How does a binder grip a surface that mixes charged side chains, exposed backbone and nonpolar patches? This site on an OmpR/PhoB-type domain-containing protein from Mesorhizobium presents all three, across helices joined by an acidic, glycine-containing loop. The binder is a nanobody. All structures and effects on binding here are computed, not measured.

Target sequence: MTCPCCNQPVTAPMLADLIGDRSIGGLDAAVLSAVWRGKGMAVATERLFDAMYADDPDGGPSPTRMYKYLRRSVTRLEGLLDGTGWAVVAAGRRHSGYRLTMHRQEIDLAHNG

Starting nanobody: EVQLVESGGGLVQPGGSLRLSCAASGFTFQDYWMSWVRQAPGKGLEWIGRIMLAGKAKYNPSLKSLVTISRDNSKNTLYLQMNSLRAEDTATYYCARWNFAIYSFDYWGQGTTVTVSS

The predicted pose of the binder on its target:
């Protein structure tokens, strides 16, 4: 029901439904969930890494690969979230993180303008 | 001013254990990855491991069974637990702060010396 970008309450079932409906998994789900908890505020890259590798018994890959995989996940999420109104966008100073936003779909005003 | 101060070093017998501490000040400790690095006499620097913001650690595979890195963000302190120490573990041990903007360590402590000897 609520949007993290507009600070209206959002229930956990809405995120879970989005993840399930769009078959979002692995690191992509971790990134989406982390920015969702950020409630539209920027989530620092280091915090995103914590979320992405929380369950990795080897402590995650190198920092270079972590950054590469984060960018790859953000790119995949752009496609996975197409048509939902949600997006994960770069945020913070010098693109120091990412945030969740909601874009209104373009309304075709074919007869009323 | 950023400061990192190691402590807890000293003389220990082979097979013994030791816990090193690194007291951090002058920055928001909880927002930074931290690492332990050591240098044996006459040798280069050897990376021991790093620890992420919430405590997930990654280790040098050759040291993985012997060391544990932890952090207490409420005390601005980084820890290194070492077990089953051997003479080859004799070294100066440094804590270092990772800086993603430059992809390198930007601040180092002065080091604490561990000597493993009978």
């Amino acid at each position: 029901m609520t949007c993290p970008c507009c600070n209206q309450p959002v229930t956990a079932p809405m995120l879970a439904d989005l993840i399930g409906d769009r078959s979002i998994g692995g690191l992509d789900a971790a990134v989406l969930s982390a920015v969702w908890r950020g409630k539209g505020m920027a989530v620092a890259t280091e915090r995103l890494f914590d979320a992405m590798y929380a369950d990795d018994p080897d402590g995650g890959p190198s920092p270079t690969r972590m950054y590469k995989y984060l960018r790859r996940s953000v790119t995949r999420l752009e496609g996975l979230l197409d048509g939902t109104g949600w997006a994960v966008v770069a945020a913070g100073r010098r693109h120091s993180g990412y945030r969740l936003t909601m874009h209104r779909q373009e309304i075709d005003l074919a007869h009323n303008g | 001013e950023v400061q990192l101060v190691e402590s807890g070093g000293g003389l220990v017998q082979p097979g013994g254990s030791l816990r090193l501490s690194c007291a951090a000040s002058g920055f928001t400790f909880q927002d930074y990855w931290m690492s332990w690095v050591r240098q044996a006499p006459g040798k280069g620097l050897e990376w021991i491991g790093r620890i992420m913001l919430a405590g997930k650690a990654k280790y040098n595979p050759s040291l993985k069974s012997l060391v544990t890195i932890s952090r207490d963000n409420s005390k601005n302190t980084l820890y290194l637990q070492m077990n089953s120490l051997r003479a080859e573990d004799t070294a100066t041990y440094y804590c270092a702060r990772w800086n993603f903007a430059i992809y390198s360590f930007d601040y180092w402590g002065q080091g604490t010396t561990v000597t493993v000897s009978s």

Numbering is sequential along each chain and follows no antibody scheme. Every substitution is in the nanobody, and each variant is built from and compared with the incumbent, the best design so far.

## Variant 1

Q: Binder W33 in CDR1 lies against target F49, P63 and M66, and binder W98 in CDR3 against target P63. What does W33Y/W98F do?

A: It is expected to help, and becomes the incumbent. Y33 keeps target M66 and gains a hydrogen bond to target D50, while F98 still meets target P63. The new hydroxyl may suit this partly acidic surface, though nearby contacts also shift and neither substitution is isolated.

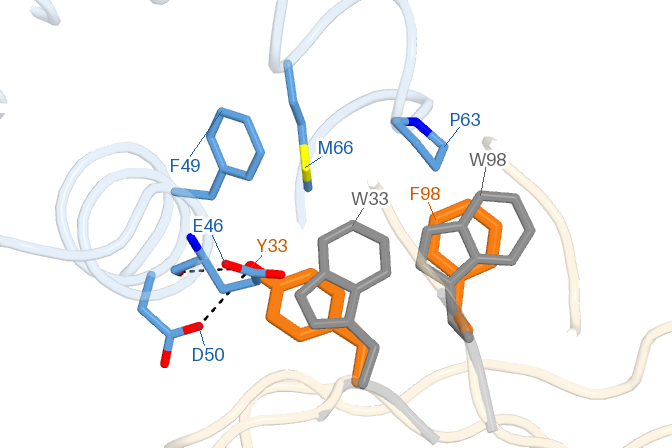
W33Y/W98F beside target D50, P63 and M66, with old side chains gray, new ones orange and target residues blue. Only one of the repeated predictions is pictured each time, with dashes for its possible hydrogen bonds; a bond that most other predictions lack is treated as absent in the text.

## Variant 2

Q: Binder A57 grazes target G59, and F98 rests on target P63. How does A57S/F98W fare?

A: Predicted affinity is about unchanged, and the incumbent stays. Both positions keep their contacts. Either ring seems to serve at 98, which points to W33Y as the source of the earlier gain.

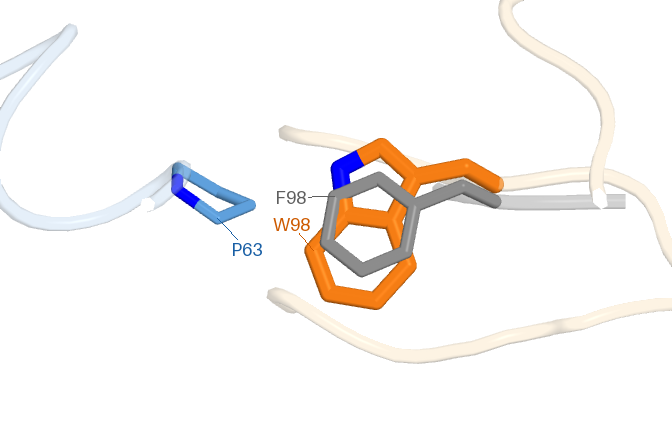
F98W beside target P63.

## Variant 3

Q: In CDR3, F100 touches target E46, F49, P63, M66 and Y67, while Y103 touches target P63, T64 and Y67. What follows from F100M/Y103T?

A: Predicted affinity increases greatly, and both substitutions are carried forward. M100 lies against target E46, F49 and Y67 and adds a backbone hydrogen bond to that tyrosine, which T103 also touches. Binder Y33 gains contact with target E46 and the D50 backbone. Shedding two bulky rings may let the nanobody settle closer.

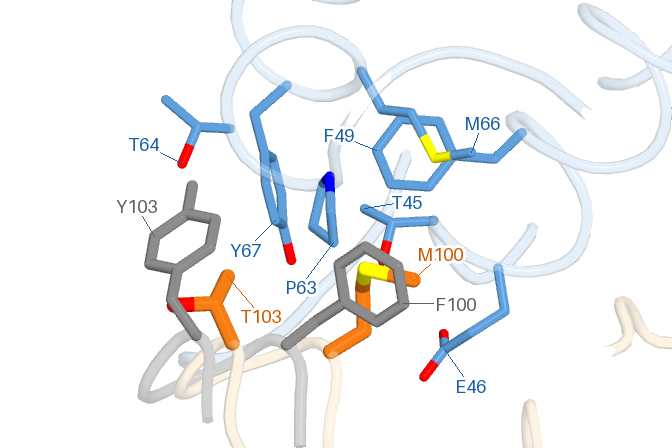
F100M/Y103T among target E46, F49, P63 and Y67.

## Variant 4

Q: Y33 hydrogen-bonds to target D50, K58 bonds to the backbone of target D58 and G60, and F98 meets target P63. What about Y33K/K58Q/F98V?

A: It scores far below the incumbent, with no reliable bound structure. Losing two rings and the lysine beside the acidic loop could each contribute.

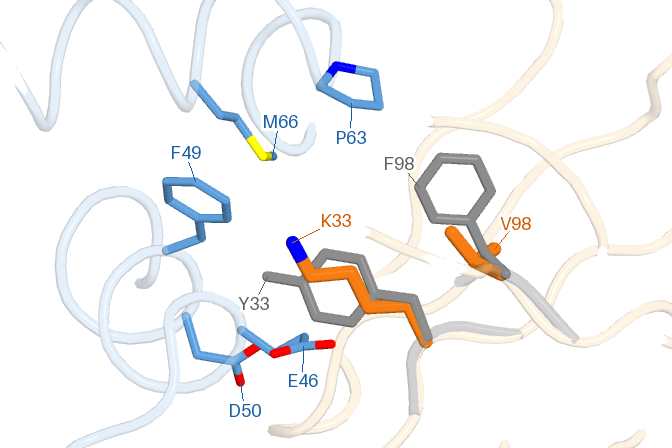
Y33K/F98V laid onto the incumbent's pose, near target D50 and P63.

## Variant 5

Q: D31 forms a salt bridge with target R47. L53 lies across target E46, R47 and D50, and the backbones of binder L53 and A54 bond to target D50. How does D31H/L53H/A54N compare?

A: It is predicted to destabilize the complex severely, and its contacts are uncertain. Giving up the charge pair and the leucine plausibly loosens the hold on this helix.

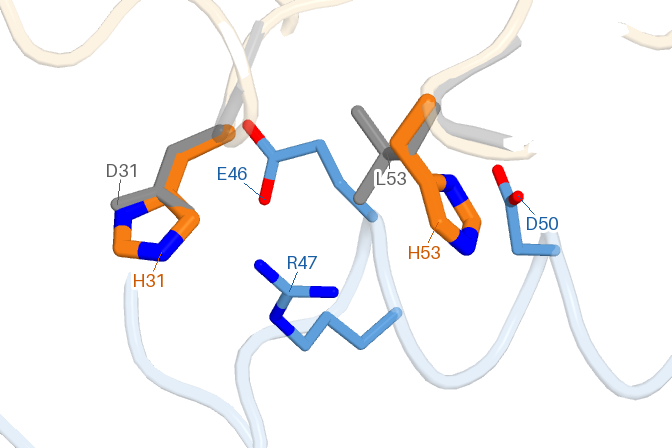
D31H/L53H laid onto the incumbent's pose, near target E46, R47 and D50.

## Variant 6

Q: With D31 paired to target R47 and F98 on target P63, what does D31G/F98Y do?

A: Predicted affinity decreases sharply, and no clear binding mode emerges. Glycine cannot form the salt bridge and may make CDR1 floppier, but the added hydroxyl at 98 could also be responsible.

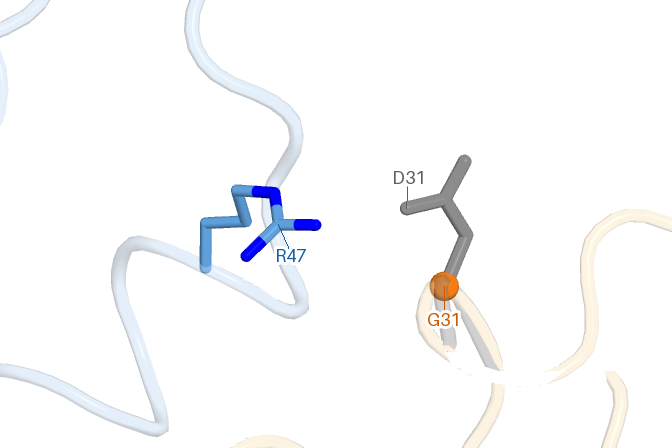
D31G laid onto the incumbent's pose, beside target R47.

## Variant 7

Q: Q30 brushes target R47, A101 brushes target Y67 and H95, and binder F105 has no regular target partner. What comes of Q30S/A101S/F105Y?

A: It scores above the incumbent and replaces it. S30 and S101 only skim target R47 and Y67, respectively, and Y105 finds no lasting partner. The contacts do not explain the gain.

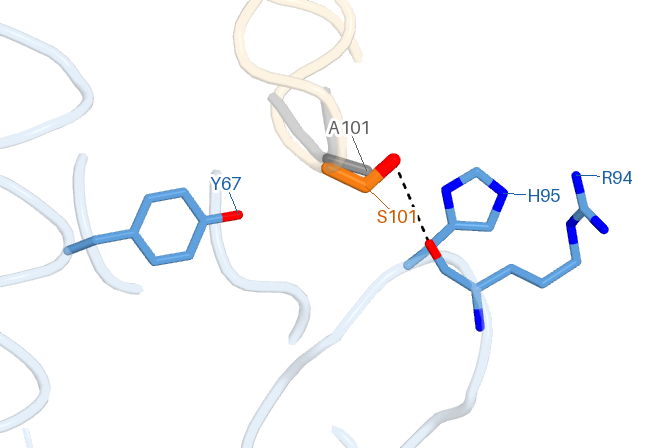
A101S near target Y67, R94 and H95.

## Variant 8

Q: Y32 makes no consistent target contact, while the A54 backbone bonds to target D50. How does Y32F/A54Y fare?

A: It is expected to hurt badly. F32 remains unengaged, and Y54 keeps the backbone bond while also leaning on target D50, but binder Y33 loses target M66. A large ring at 54 may nudge the neighboring interface out of place.

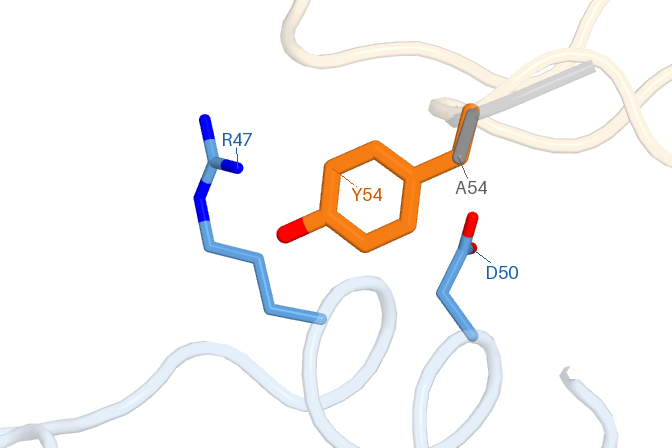
A54Y beside target R47 and D50.

## Variant 9

Q: L53 covers target E46, R47 and D50, whereas binder Y32 lacks a steady partner. What happens with Y32N/L53N?

A: The variant scores far below the incumbent and cannot be placed reliably. Leucine probably suits the carbon stems of those charged side chains better than a polar amide does, though Y32N may add to the cost.

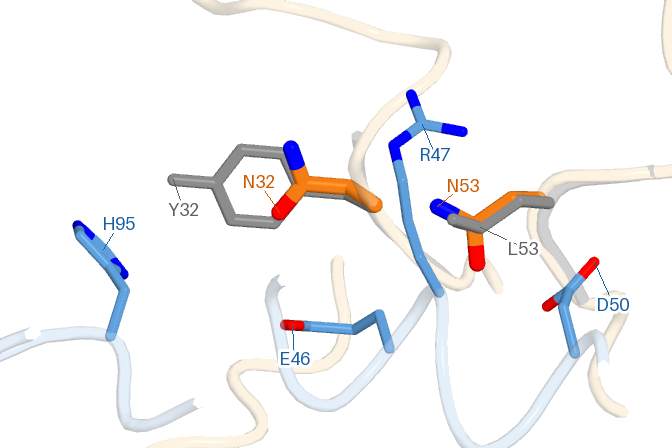
Y32N/L53N laid onto the incumbent's pose, near target E46, R47, D50 and H95.

## Variant 10

Q: Y33 bonds to the target's D50 side chain and its E46 and D50 backbone, while binder Y32 holds no lasting contact. What does Y32F/Y33W do?

A: Predicted affinity decreases. F32 stays unengaged, and W33 spreads over target E46, F49, P63 and M66 without those hydrogen bonds. Together with variant 1, this suggests that tyrosine's polar contacts outweigh broader nonpolar coverage.

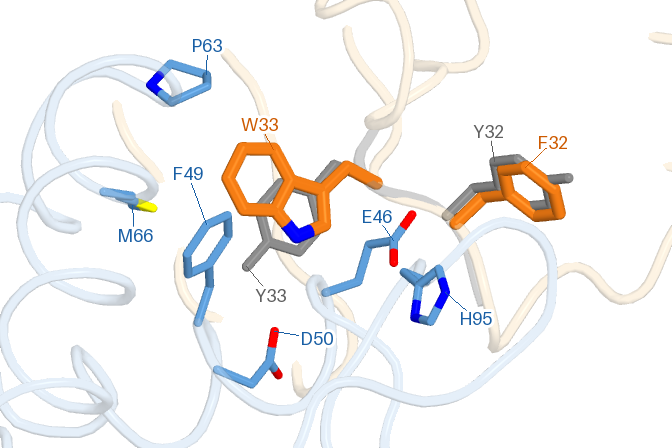
Y32F/Y33W near target E46, F49, D50, P63 and M66.

## Variant 11

Q: Y33 bonds to target D50, M52 touches target F49 and D50, and M100 touches target E46, F49 and Y67. How does Y33F/M52F/M100L compare?

A: It is predicted to destabilize the complex greatly, leaving the new contacts unresolved. The lost hydroxyl may matter, as may replacing flexible methionines with less adaptable shapes.

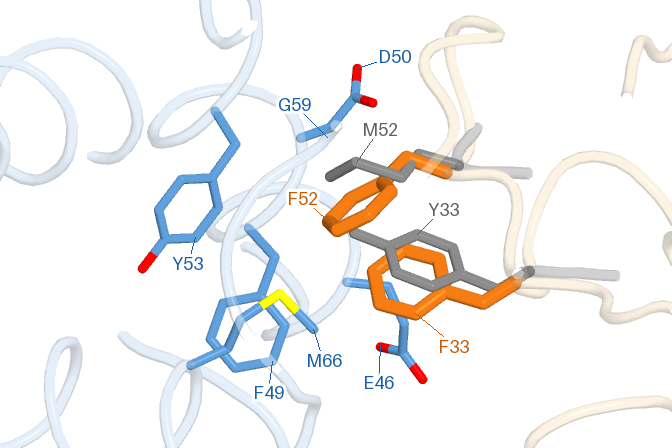
Y33F/M52F near target E46, F49, D50 and M66.

## Variant 12

Q: L53 rests on target E46, R47 and D50, and T103 on target Y67. What follows from L53D/T103L?

A: Predicted affinity decreases steeply, and the nanobody's position is uncertain. Aspartate at 53 would face target E46 and D50, so repulsion is plausible. Leucine might also crowd position 103.

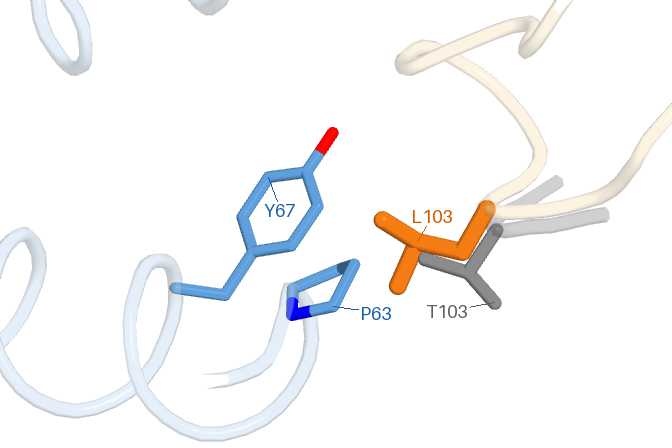
T103L laid onto the incumbent's pose, beside target P63 and Y67.

## Variant 13

Q: Y33 bonds to target D50, binder R50 bonds to the backbone of target G59 and P61, and A57 skims target D58 and G59. What about Y33H/R50L/A57H?

A: It is expected to hurt greatly, and yields no dependable complex. Leucine cannot donate arginine's side-chain hydrogen bonds to the loop, although either histidine could share the blame.

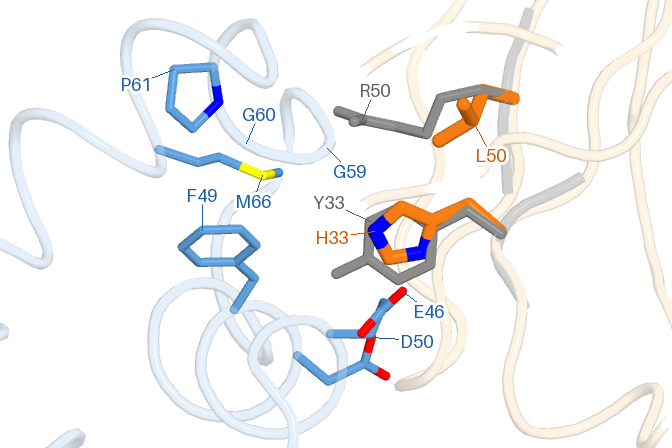
Y33H/R50L laid onto the incumbent's pose, near target D50, G59 and P61.

## Variant 14

Q: S30 grazes target R47, Y32 has no regular partner, and F98 sits on target P63. How does S30Y/Y32M/F98E fare?

A: It scores far below the incumbent, without a settled binding mode. Glutamate is probably a poor substitute for a ring against proline, especially near an acidic loop. The CDR1 substitutions may contribute too.

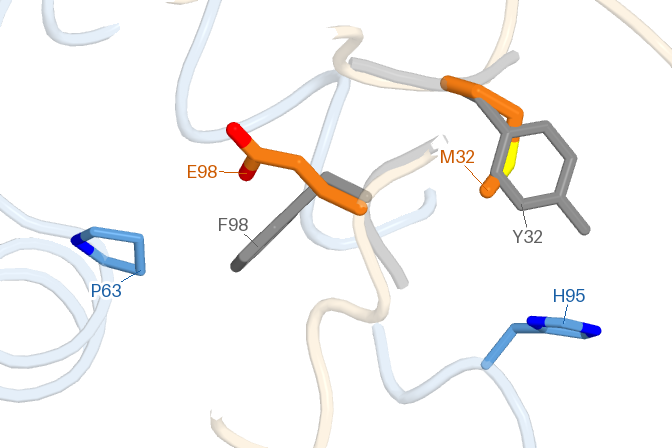
Y32M/F98E laid onto the incumbent's pose, near target P63 and H95.

## Variant 15

Q: S30 lightly touches target R47, L53 spans target E46, R47 and D50, and A57 brushes target D58 and G59. What does S30R/L53E/A57R do?

A: It is predicted to destabilize the complex markedly, and no contacts can be trusted. As in variant 12, an acid at 53 may be repelled by the target's acids, but the two bulky arginines cloud that reading.

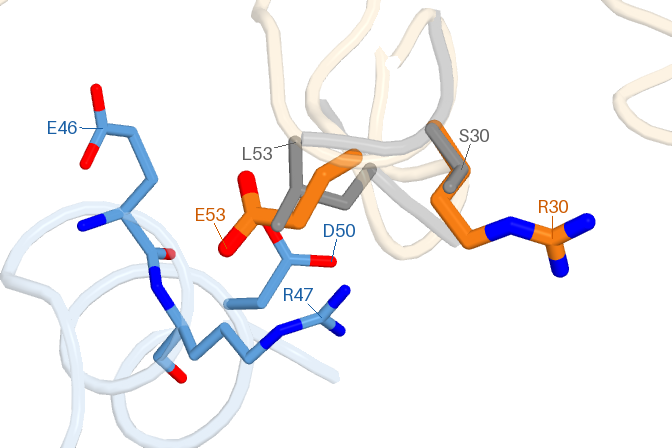
S30R/L53E laid onto the incumbent's pose, beside target E46, R47 and D50.

## Variant 16

Q: Y33 bonds to target E46 and D50, while K58 lies along target G59 and bonds to the G60 backbone. What comes of Y33L/K58T?

A: Predicted affinity decreases by a wide margin, and the bound arrangement is unclear. Leucine has no hydroxyl and threonine lacks lysine's reach, so bonds to both helix and loop are probably lost.

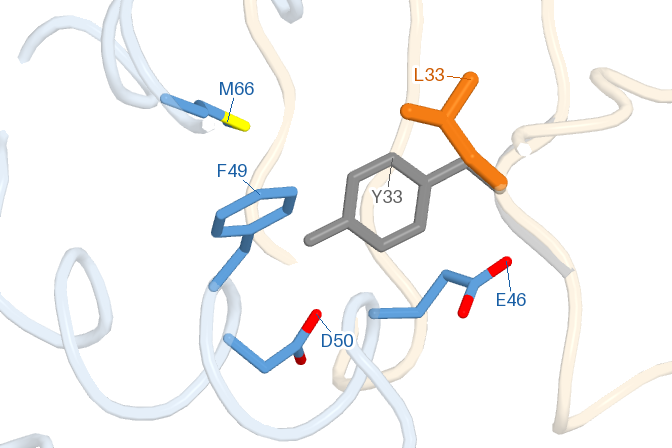
Y33L laid onto the incumbent's pose, near target E46, D50 and M66.

## Variant 17

Q: Y33 engages target D50, and binder R50 and K58 bond to the target backbone from G59 to P61. How does Y33F/R50Q/K58H compare?

A: It is expected to hurt severely, with no credible placement on the target. A ring remains at 33, but the hydroxyl and two long, positive hydrogen-bond donors are gone, which likely suits this acidic site poorly.

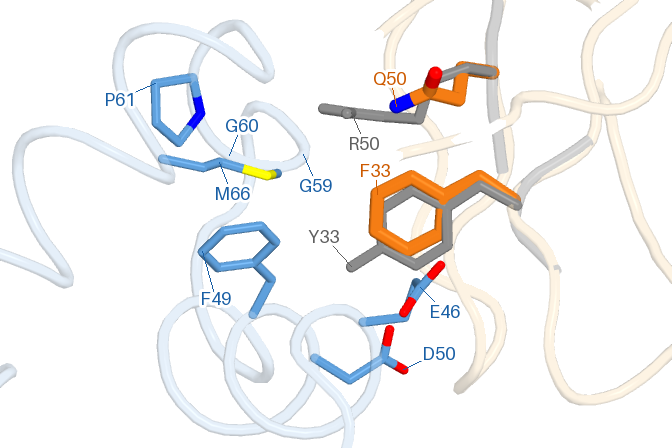
Y33F/R50Q laid onto the incumbent's pose, near target D50, G59 and P61.

## Variant 18

Q: Y32 has no persistent target contact, and F98 leans on target P63. What happens with Y32Q/F98M?

A: It scores below the incumbent. Q32 stays unengaged and M98 only grazes target P63, while binder M100 picks up that proline and loses its packing against target Y67. A ring at 98 may help hold CDR3 in position, though an effect of Y32Q cannot be excluded.

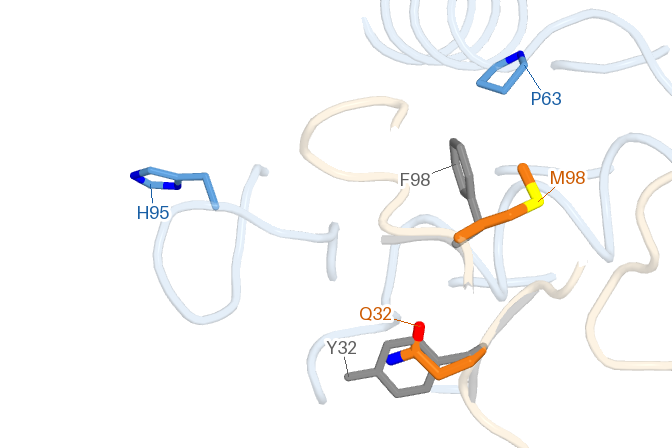
Y32Q/F98M near target P63 and H95.

## Variant 19

Q: Y33 bonds to target E46 and D50 and touches target M66, while S101 skims target Y67. What does Y33H/S101Y do?

A: Predicted affinity decreases greatly, and the interface is left undefined. Histidine may be too short to reach tyrosine's partners, or a ring at 101 may crowd the edge of the site.

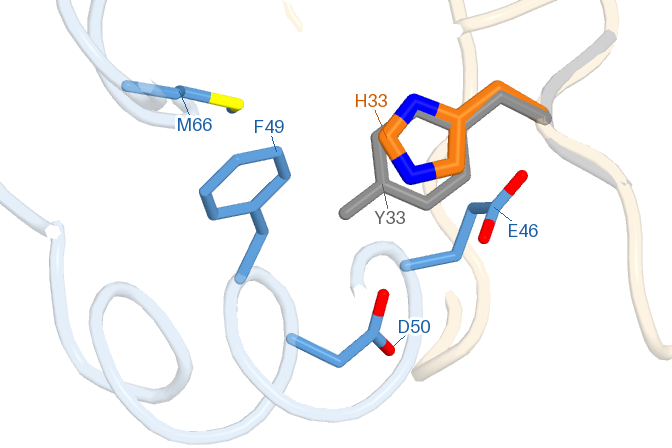
Y33H laid onto the incumbent's pose, beside target E46, D50 and M66.

## The best design

Variant 7 is the best overall. It carries Q30S/W33Y/W98F/F100M/A101S/Y103T/F105Y relative to the starting nanobody, scores far above it, and has a confidently predicted interface.

Final sequence: EVQLVESGGGLVQPGGSLRLSCAASGFTFSDYYMSWVRQAPGKGLEWIGRIMLAGKAKYNPSLKSLVTISRDNSKNTLYLQMNSLRAEDTATYYCARFNMSITSYDYWGQGTTVTVSS

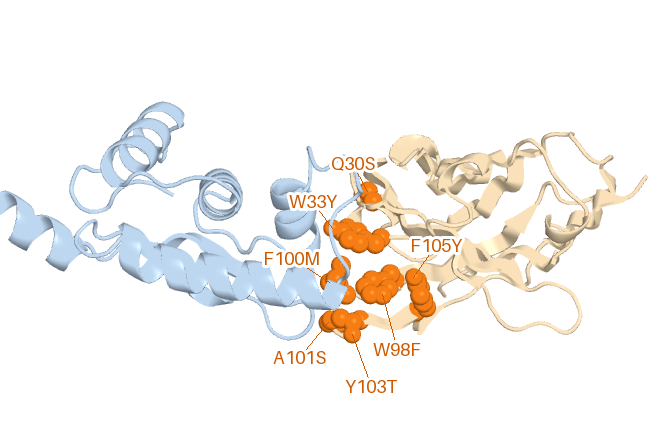
The whole final complex, with the target pale blue, the binder pale orange and side chains that differ from the start as orange spheres.

## What this target wants

Along the target's charged helix, the predictions favor tyrosine at binder position 33, which combines a ring against target M66 with hydrogen bonds to target D50 and the E46 backbone. They also favor an acid at 31 for target R47, leucine at 53, and a small residue at 54, with the backbones of those last two bonding to target D50.

At the target's acidic loop, the favored design uses long, positive side chains. Binder R50, K56 and K58 bond to exposed backbone, and K64 pairs with target D58, though K56 and K64 are never varied.

Over the nonpolar patch, the predictions favor phenylalanine or tryptophan at 98 against target P63, flexible methionines at 52 and 100 around target F49, and a compact threonine at 103 beside target Y67.

They disfavor variants that put polar or acidic residues at 53, add bulk at 54, remove the ring at 98, or give up binder D31, Y33, R50 or K58. Every variant that replaces binder Y32 also scores lower, despite its lack of steady target contact. Because the substitutions come in groups, each single-position preference remains an inference.